Target, the ferredoxin-like 4Fe-4S delta subunit of a bacterial 2-oxoglutarate/2-oxoacid ferredoxin oxidoreductase: MGKPKLKQHHINRDWCKGCGICVEFCPKNVLELDSRDKVTAVRPQDCICCKLCELRCPDLAIEIEIEE

Starting antibody Fv: VH: EVQLLESGGGLVQPGGSLRLSCAASGFTYDIARISWVRQAPGKGLEWVSSIRLITGITYYADSVKGRFTISRDNSKNTLYLQMNSLRAEDTAVYYCARTPIGYGVRTNAFDVWGQGTTVTVSS VL: QAVLTQPASLSASPGASASLTCTLRSGFNVDDNYIYWYQQKPGSPPQYLLRYLEDSKKQQGSGVPSRFSGSKDASANAGILLISGLQSEDEADYYCMIRQDSVRVFGGGTKLTVL

A model of the two together, with the target as the first chain:
């Protein structure tokens, strides 16, 4: 399977409730909760575009945009 | 309901090694992060290391990087802290603590603590 | 330069209020950080009390009495743990904490004496 290149994460901070699910399921440690419990992409260069974060977010606060 | 119990503490000489255990129970459906937090005699709390239970990704304080390794036995509800190249300043009570993950109940706090196990590094 | 500074000790009378401060170092903004508070009694592990970002974003730990509350003094860059109606059982060490990504940073702790 080809691995497309990440363009960016789109994060709606107002919708993010800080549950941490997307952080814990990220296999490449790309995401963290900041000091206000809002998800941020701290290592976007390591993203493998698996989409687990957008598929698992119960608040629909995060999705990825893929270059292709 | 959730319980953590540390073991494996003892007296060790500088440069020596010791492995601590953290037995976990009550985690039937919890997704969690487990951490080691230590407290030197008469001193405050210091975060040492964490592991994500889902992915196995680990984190370390700068003071212990390269000397300590946190791990989990997948066949048991037990976590370990392997401590190598021990120094006098590693003398402390070592606690394991849980950060729960989940919708609606996430606090990002250490909400469950074990009772601690004592490590003394003395020449 | 400690990231979080707490006074080493504080004394207060039964029935009074105690205000415990947790001051963030220059370069950190208290308004951008949840401040977590823990209580530790002698011979026991710490216990989570509460966290506070702002009045609409706070959380009390399970079983923690409402006389424990959080606030902030932005001009001092400090988080505050307020304990009202002090009881003898509140005599303990109190630690503040913040999160920096995967790292947890504790203050040095305040010993509260109830006389």
């Amino acid at each position: 399977m080809g691995k497309p290149k990440l363009k960016q994460h789109h994060i709606n901070r107002d919708w993010c409730k800080g549950c941490g699910i997307c952080v814990e399921f990220c296999p490449k440690n790309v995401l963290e909760l900041d000091s206000r419990d809002k998800v941020t992409a701290v290592r976007p260069q390591d993203c493998i575009c698996c989409k687990l974060c957008e598929l698992r977010c119960p608040d629909l606060a995060i999705e990825i945009e893929i270059e292709e | 309901e959730v319980q953590l119990l540390e073991s494996g503490g003892g007296l060790v000489q500088p440069g020596g090694s010791l492995r601590l255990s953290c037995a976990a129970s009550g985690f039937t459906y919890d997704i969690a992060r487990i951490s080691w937090v230590r407290q030197a005699p008469g001193k405050g709390l210091e975060w040492v290391s964490s592991i994500r239970l889902i992915t196995g990704i680990t984190y370390y304080a700068d003071s212990v990087k390269g000397r300590f390794t946190i791990s989990r036995d997948n066949s048991k509800n037990t976590l370990y802290l392997q401590m190598n190249s021990l120094r006098a300043e590693d003398t402390a009570v070592y606690y394991c603590a849980r950060t729960p993950i989940g919708y609606g109940v996430r606090t990002n706090a250490f909400d469950v603590w074990g009772q601690g196990t004592t490590v003394t590094v003395s020449s | 330069q400690a990231v979080l500074t707490q006074p080493a000790s504080l004394s207060a009378s039964p029935g009074a209020s105690a205000s415990l401060t947790c001051t963030l170092r220059s370069g950190f903004n208290v308004d951008d950080n949840y401040i977590y508070w823990y209580q530790q009694k002698p011979g026991s592990p710490p216990q989570y009390l509460l966290r506070y970002l702002e009045d609409s974003k706070k959380q009390q730990g399970s079983g923690v009495p409402s006389r424990f509350s959080g606030s902030k003094d932005a001009s001092a860059n400090a988080g505050i743990l307020l304990i009202s109606g002090l009881q003898s059982e509140d005599e303990a060490d109190y630690y503040c904490m913040i999160r920096q990504d995967s790292v947890r940073v504790f203050g040095g702790g305040t010993k509260l004496t109830v006389l």

The site comprised a helix carrying Ile21, Val23, Glu24 and Phe25, the loop before it around Cys19, a largely polar stretch from Asn29 to Lys38, and a separate loop at Pro58 and Asp59. Antibody residues are marked VH or VL and numbered sequentially along each chain; unmarked residues are the target's. Nothing was assayed, and every structure and effect on binding was a model's prediction. Each round began from, and was compared with, the best design so far, and only improvements were carried forward.

In round 1, the model said VL Arg99Lys left the interface intact. This CDR-L3 lysine kept the salt bridge to Asp37 and the hydrogen bond to the Asp34 backbone, but lost arginine's contacts with Leu33. Either positive side chain seemed adequate.

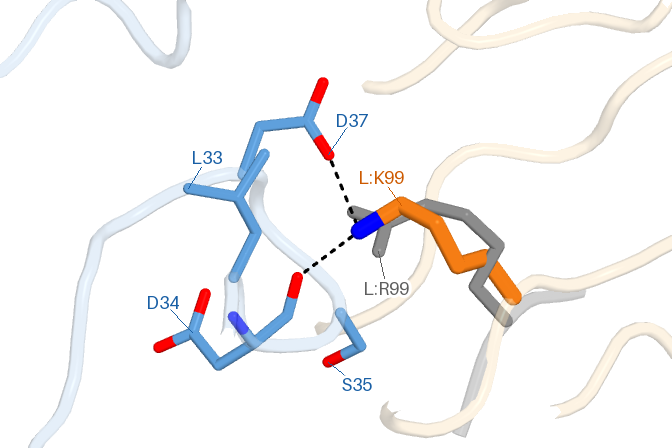
VL Arg99Lys beside Leu33, Asp34 and Asp37, with the old side chain gray, the new one orange and target residues blue. Each close-up shows one of several predicted models, with close polar atoms joined by dashes; the discussion ignores those that don't recur across predictions.

With VH Ile31Leu/VH Arg52Asp/VL Arg99Tyr applied in round 2, predicted binding was sharply reduced. The variant could not be placed reliably. VH Ile31 had made no steady contact, but VH Arg52 in CDR-H2 had paired with Glu24 and Glu32, and VL Arg99 with Asp37. Removing those positive charges and adding a carboxylate probably suited this acidic surface poorly.

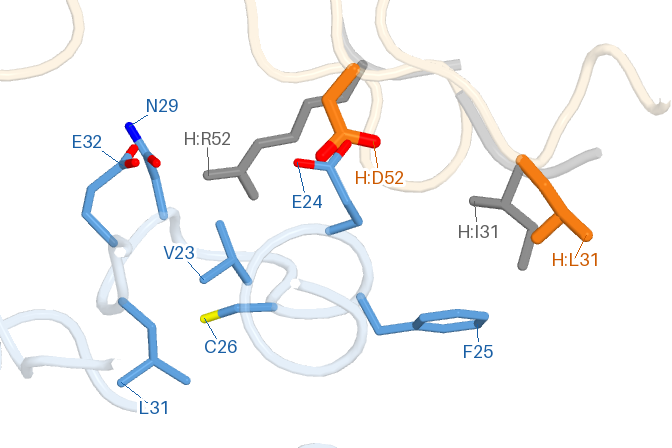
VH Arg52Asp/VH Ile31Leu overlaid on the earlier pose, near Glu24, Phe25 and Glu32.

In silico, round 3's VH Ile57Gln/VL Asp32Pro/VL Asn33Ser lowered affinity. VH Ile57 had rested against Asn29, while in CDR-L1, VL Asn33 had grazed Ser35 and VL Asp32 had bonded to Ser35 and Arg36. Proline lacks the charge and constrains the backbone, which may have mattered, but no dependable pose emerged to show it.

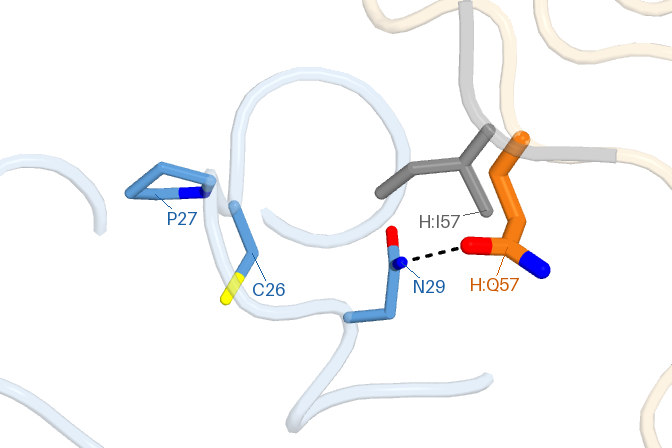
VH Ile57Gln near Cys26, Pro27 and Asn29.

Under VH Arg52Ile/VL Arg51Phe/VL Lys57Leu, in round 4, the interface was predicted to become much weaker. Its geometry was uncertain. Removing VL Lys57 might have eased repulsion from Arg36 and Lys38, but any relief was apparently outweighed by losing the salt bridges of VH Arg52 and of framework VL Arg51, a partner of Asp37.

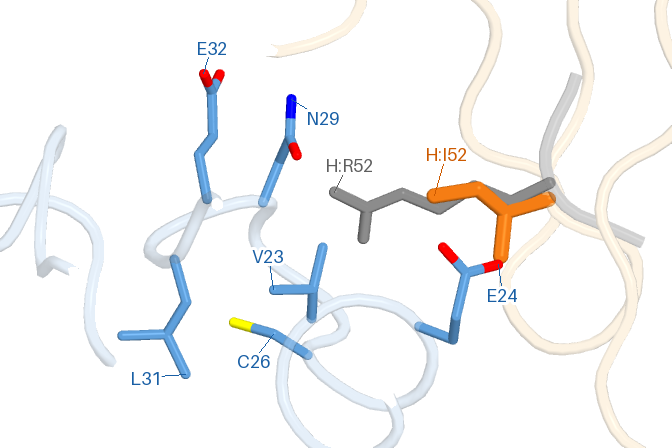
VH Arg52Ile among Val23, Glu24, Asn29 and Glu32.

Once VH Thr55Trp/VH Arg106Asn/VL Asp31Thr was introduced in round 5, the modelled binder was neither tighter nor weaker. VH Trp55 extended threonine's Phe25 packing to Pro27. In CDR-H3, VH Asn106 still lay against Cys19 and added hydrogen bonds to the Gly18 and Cys19 backbones. VL Thr31 preserved a main-chain bond to Arg36. The extra contacts brought no net gain.

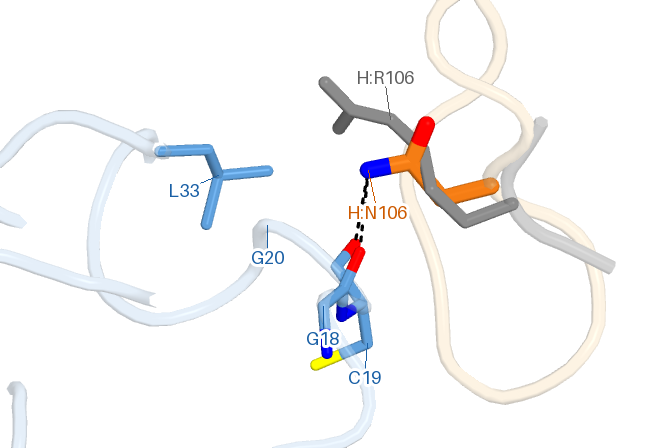
VH Arg106Asn beside Gly18, Cys19 and Gly20.

The model said round 6's VL Tyr34Trp/VL Arg99Lys left the interface about as strong. The CDR-L1 tryptophan covered Arg36 and Asp37 as tyrosine had, adding a hydrogen bond to the Arg36 backbone, and lysine again paired with Asp37. Elsewhere, VH Arg106 slipped off Cys19.

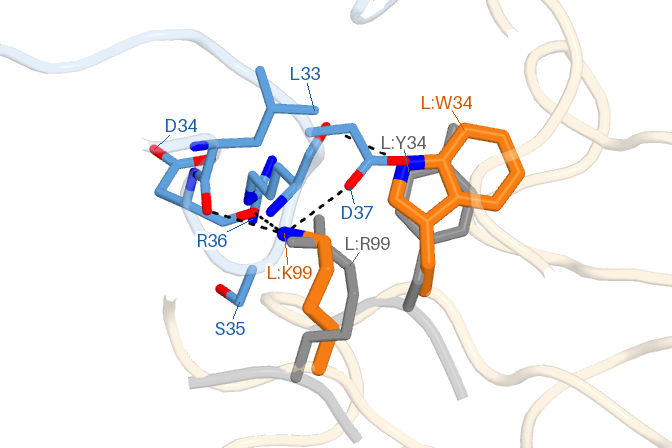
VL Tyr34Trp/VL Arg99Lys along Leu33 to Asp37.

With VH Arg52Phe/VH Ile101Leu/VH Tyr103Arg applied in round 7, computed binding fell steeply. No trustworthy pose remained. In CDR-H3, VH Ile101 had touched Ile21 and Glu24, and VH Tyr103 had reached Pro58 and Asp59. Losing VH Arg52 was again a plausible cause, though inseparable from the other substitutions.

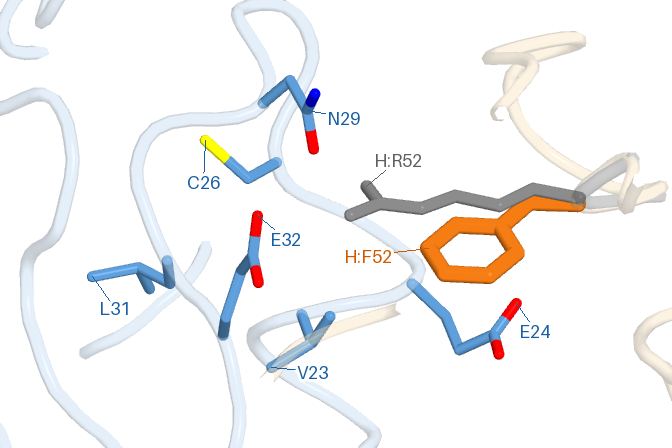
VH Arg52Phe near Val23, Glu24, Asn29 and Glu32.

In silico, VH Ile101Val/VL Arg99Lys did not appreciably alter affinity in round 8. Valine retained the packing against Ile21 and Glu24 and also met Gly20, while lysine held Asp37. A slightly smaller hydrophobic residue appeared sufficient beside the helix.

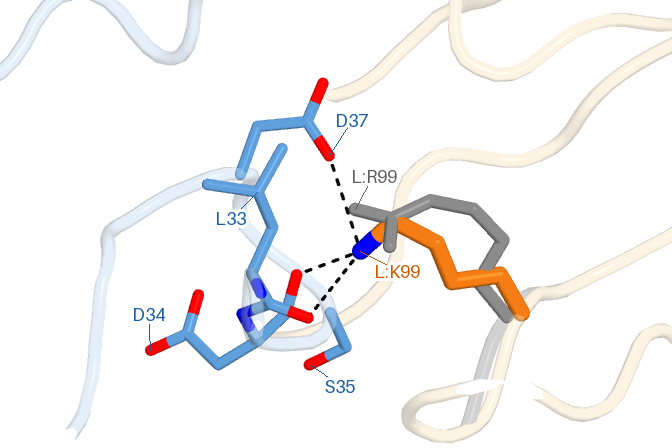
VL Arg99Lys facing Leu33, Asp34 and Asp37.

Under round 9's VH Tyr103His/VH Arg106Tyr/VL Asn33His, the interface was expected to become neither stronger nor weaker. VH His103 kept Pro58 but lost Asp59, VH Tyr106 lay against Lys17 and Gly18 instead of Cys19, and VL His33 settled more fully onto Ser35. Gains and losses may have cancelled.

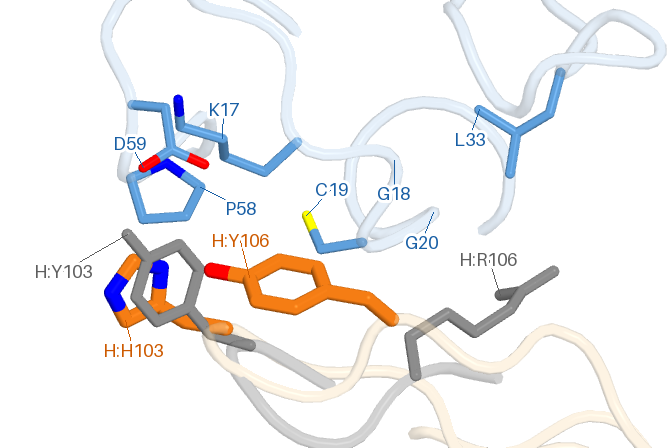
VH Tyr103His/VH Arg106Tyr with Lys17, Gly18, Pro58 and Asp59.

Once VH Ile54Val was introduced in round 10, the binder was predicted to hold about as tightly. Both side chains leaned on Phe25 from CDR-H2, suggesting that isoleucine's extra carbon contributed little.

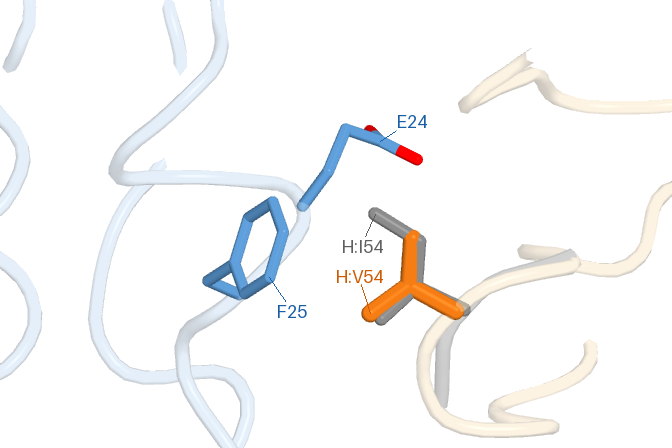
VH Ile54Val beside Glu24 and Phe25.

In round 11, the model said VH Ile101Asp/VL Asp32Ile/VL Tyr34Ser greatly weakened the interface. Without a reliable pose, the old contacts offered several possible reasons: an acid placed beside Glu24, a lost salt bridge to Arg36, and no aromatic ring over Arg36 and Asp37. The starting design remained the best so far.

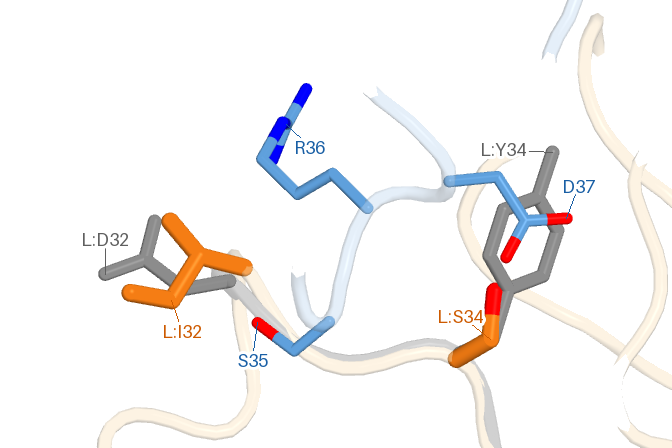
VL Asp32Ile/VL Tyr34Ser overlaid on the earlier pose, beside Ser35, Arg36 and Asp37.

With VH Tyr103Asn/VH Arg106Asn applied in round 12, predicted binding was enhanced. VH Asn103 gave up Asp59 and only brushed Cys19 and Pro58, and VH Asn106 made no lasting contact. However, VH Gly102 gained a backbone-to-backbone hydrogen bond with Cys19, and VH Ile31 and VH Arg33 packed against Glu24. Better seating of neighbouring residues may explain what the substituted side chains did not. Both substitutions were carried forward.

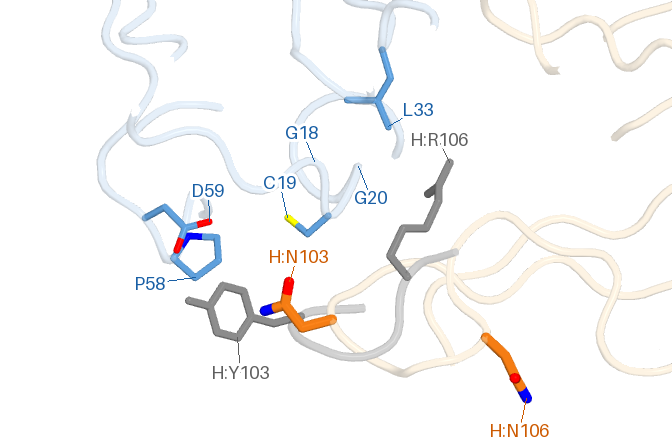
VH Tyr103Asn/VH Arg106Asn near Gly18, Cys19, Pro58 and Asp59.

In silico, round 13's VH Ile101Val/VH Asn108Arg/VL Tyr34Trp left affinity essentially unaltered. Valine matched isoleucine's contacts, and tryptophan again bonded to the Arg36 backbone. VH Arg108 traded asparagine's hydrogen bond with Asp37 for one to the Cys19 backbone, lying along Leu33 and Asp37. None was kept.

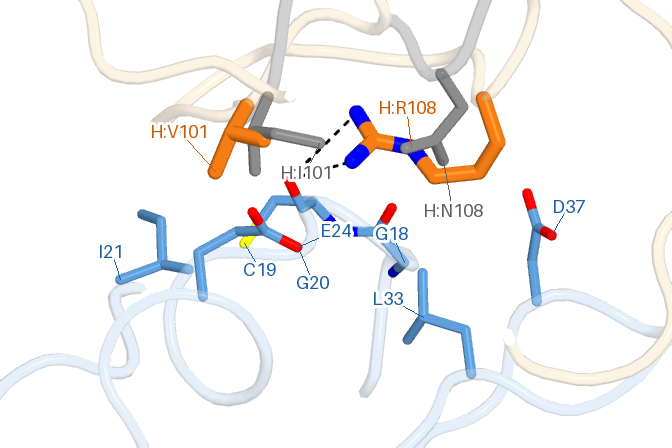
VH Ile101Val/VH Asn108Arg with Cys19, Ile21, Glu24, Leu33 and Asp37.

Under VH Arg52Ser/VH Gly102Ala/VL Asn33Ile, in round 14, the modelled interface became much weaker. Serine scarcely reached Glu24, whereas arginine had engaged Val23, Glu24, Cys26 and Asn29. VH Ala102 lost glycine's bond to Cys19, while VL Ile33 stayed against Ser35. The VH substitutions therefore seemed the likelier causes.

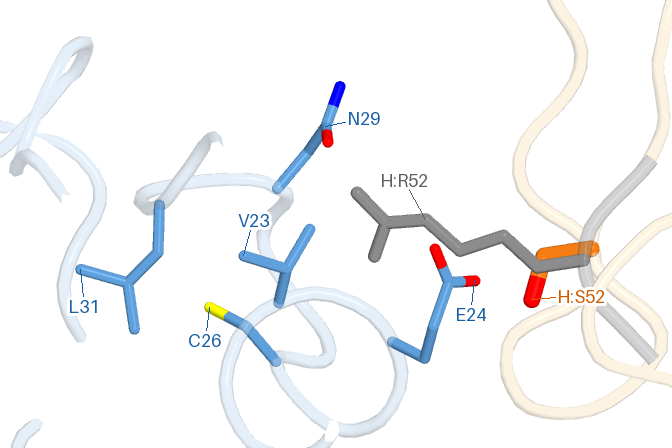
VH Arg52Ser near Val23, Glu24, Cys26 and Asn29.

Once VH Arg33Ser/VH Ile101Ala/VH Gly102Asn was introduced in round 15, the Fv became a weaker predicted binder. In CDR-H1, serine lost the salt bridge to Glu24. Alanine no longer reached Gly20, Ile21 or Glu24, and asparagine lost the Cys19 bond, merely skimming Ile21. Any of these losses around the helix could have contributed.

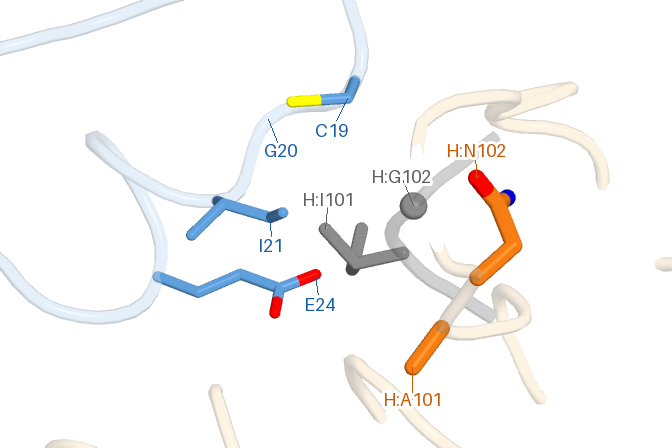
VH Ile101Ala/VH Gly102Asn beside Cys19, Gly20, Ile21 and Glu24.

The model said VH Thr55Tyr left interface strength unchanged in round 16. The ring spread from Phe25 onto Cys26 and Pro27. Meanwhile VH Arg52 lost its Val23 packing, Glu24 salt bridge and Asn29 hydrogen bond, gaining a bond to the Glu24 backbone. The wider packing perhaps offset that disturbance, and threonine stayed.

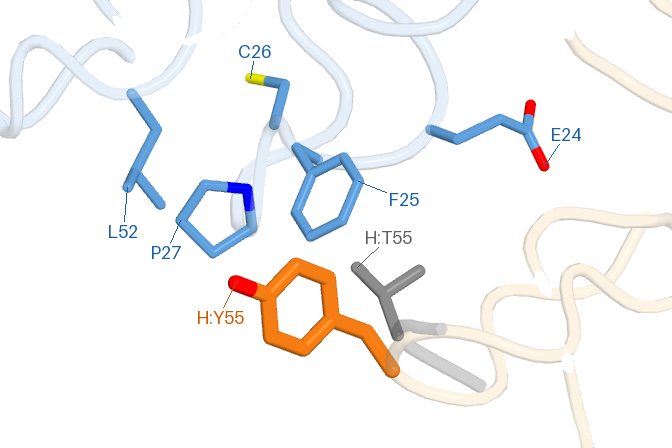
VH Thr55Tyr next to Phe25, Cys26 and Pro27.

With VH Pro100Leu/VH Asn103Tyr/VL Tyr34Trp applied in round 17, binding was predicted to improve. The restored VH Tyr103 lay against Cys19, Pro58 and Asp59 and hydrogen-bonded to Asp59. VL Trp34 added its Arg36 backbone bond, and VH Asn106 now reached Gly18 and Cys19. VH Leu100, like proline, made no steady contact but may have reshaped CDR-H3. All three were carried forward, with none separately credited.

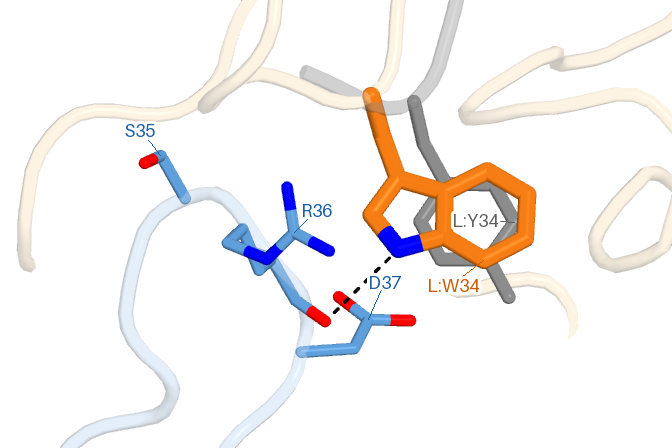
VL Tyr34Trp against Ser35, Arg36 and Asp37.

In silico, VH Ile101Tyr raised affinity in round 18. Isoleucine had by then been touching Gly20 and Glu24; tyrosine spanned Cys19 and Glu24, so the larger ring plausibly fitted this surface better. Elsewhere, VL Trp34 gained a hydrogen bond to Asp37, VL Asp32 packed against Arg36, and VL Asp101 no longer sat near the like-charged Glu32. The substitution was kept.

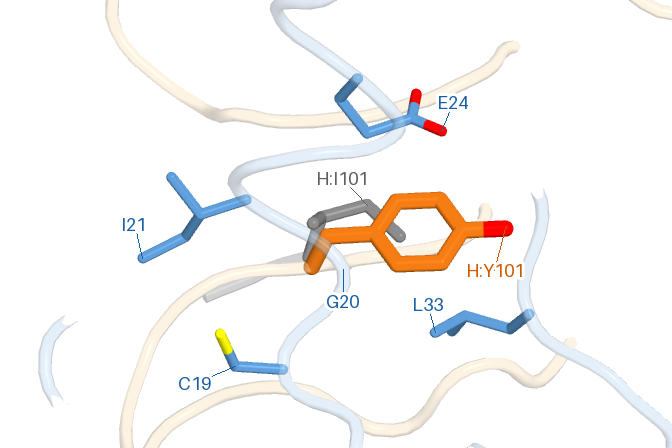
VH Ile101Tyr among Cys19, Gly20, Ile21 and Glu24.

The best design overall came from round 18: VH: EVQLLESGGGLVQPGGSLRLSCAASGFTYDIARISWVRQAPGKGLEWVSSIRLITGITYYADSVKGRFTISRDNSKNTLYLQMNSLRAEDTAVYYCARTLYGYGVNTNAFDVWGQGTTVTVSS VL: QAVLTQPASLSASPGASASLTCTLRSGFNVDDNWIYWYQQKPGSPPQYLLRYLEDSKKQQGSGVPSRFSGSKDASANAGILLISGLQSEDEADYYCMIRQDSVRVFGGGTKLTVL

It differed from the start by VH Pro100Leu/VH Ile101Tyr/VH Arg106Asn/VL Tyr34Trp and was predicted to bind far better, with a confidently modelled interface.

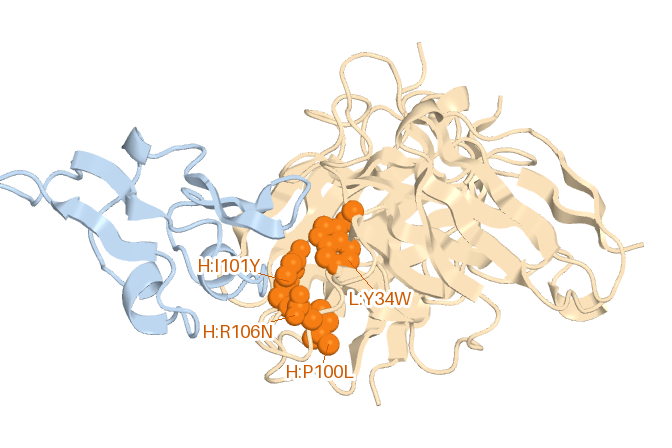
The final complex, with the target pale blue, the binder pale orange and side chains differing from the start as orange spheres.

Taken together, the predictions favored positive charge facing the target's acids: VH Arg33 and VH Arg52 at Glu24 and Glu32, and VL Arg51 with arginine or lysine at VL 99 beside Asp37. Around Arg36 they favored the acidic VL Asp32 and an aromatic residue at VL 34, although tryptophan there had also appeared in neutral rounds.

In CDR-H3 they favored tyrosine at VH 101, the only gain isolated by a single substitution, alongside VH Gly102 at the Cys19 backbone and VH Asn106 near Gly18. VH 103 was more permissive, with asparagine and tyrosine each appearing in an improved design. Near Phe25, valine at VH 54 or an aromatic residue at VH 55 was tolerated without benefit.

The predictions argued most consistently against replacing VH Arg52, since every variant lacking it fared far worse. They also disfavored aspartate or alanine at VH 101, a side chain at VH 102, and stripping the acid or aromatic ring from CDR-L1 beside Arg36. Each of these warnings rested on substitutions made in combination.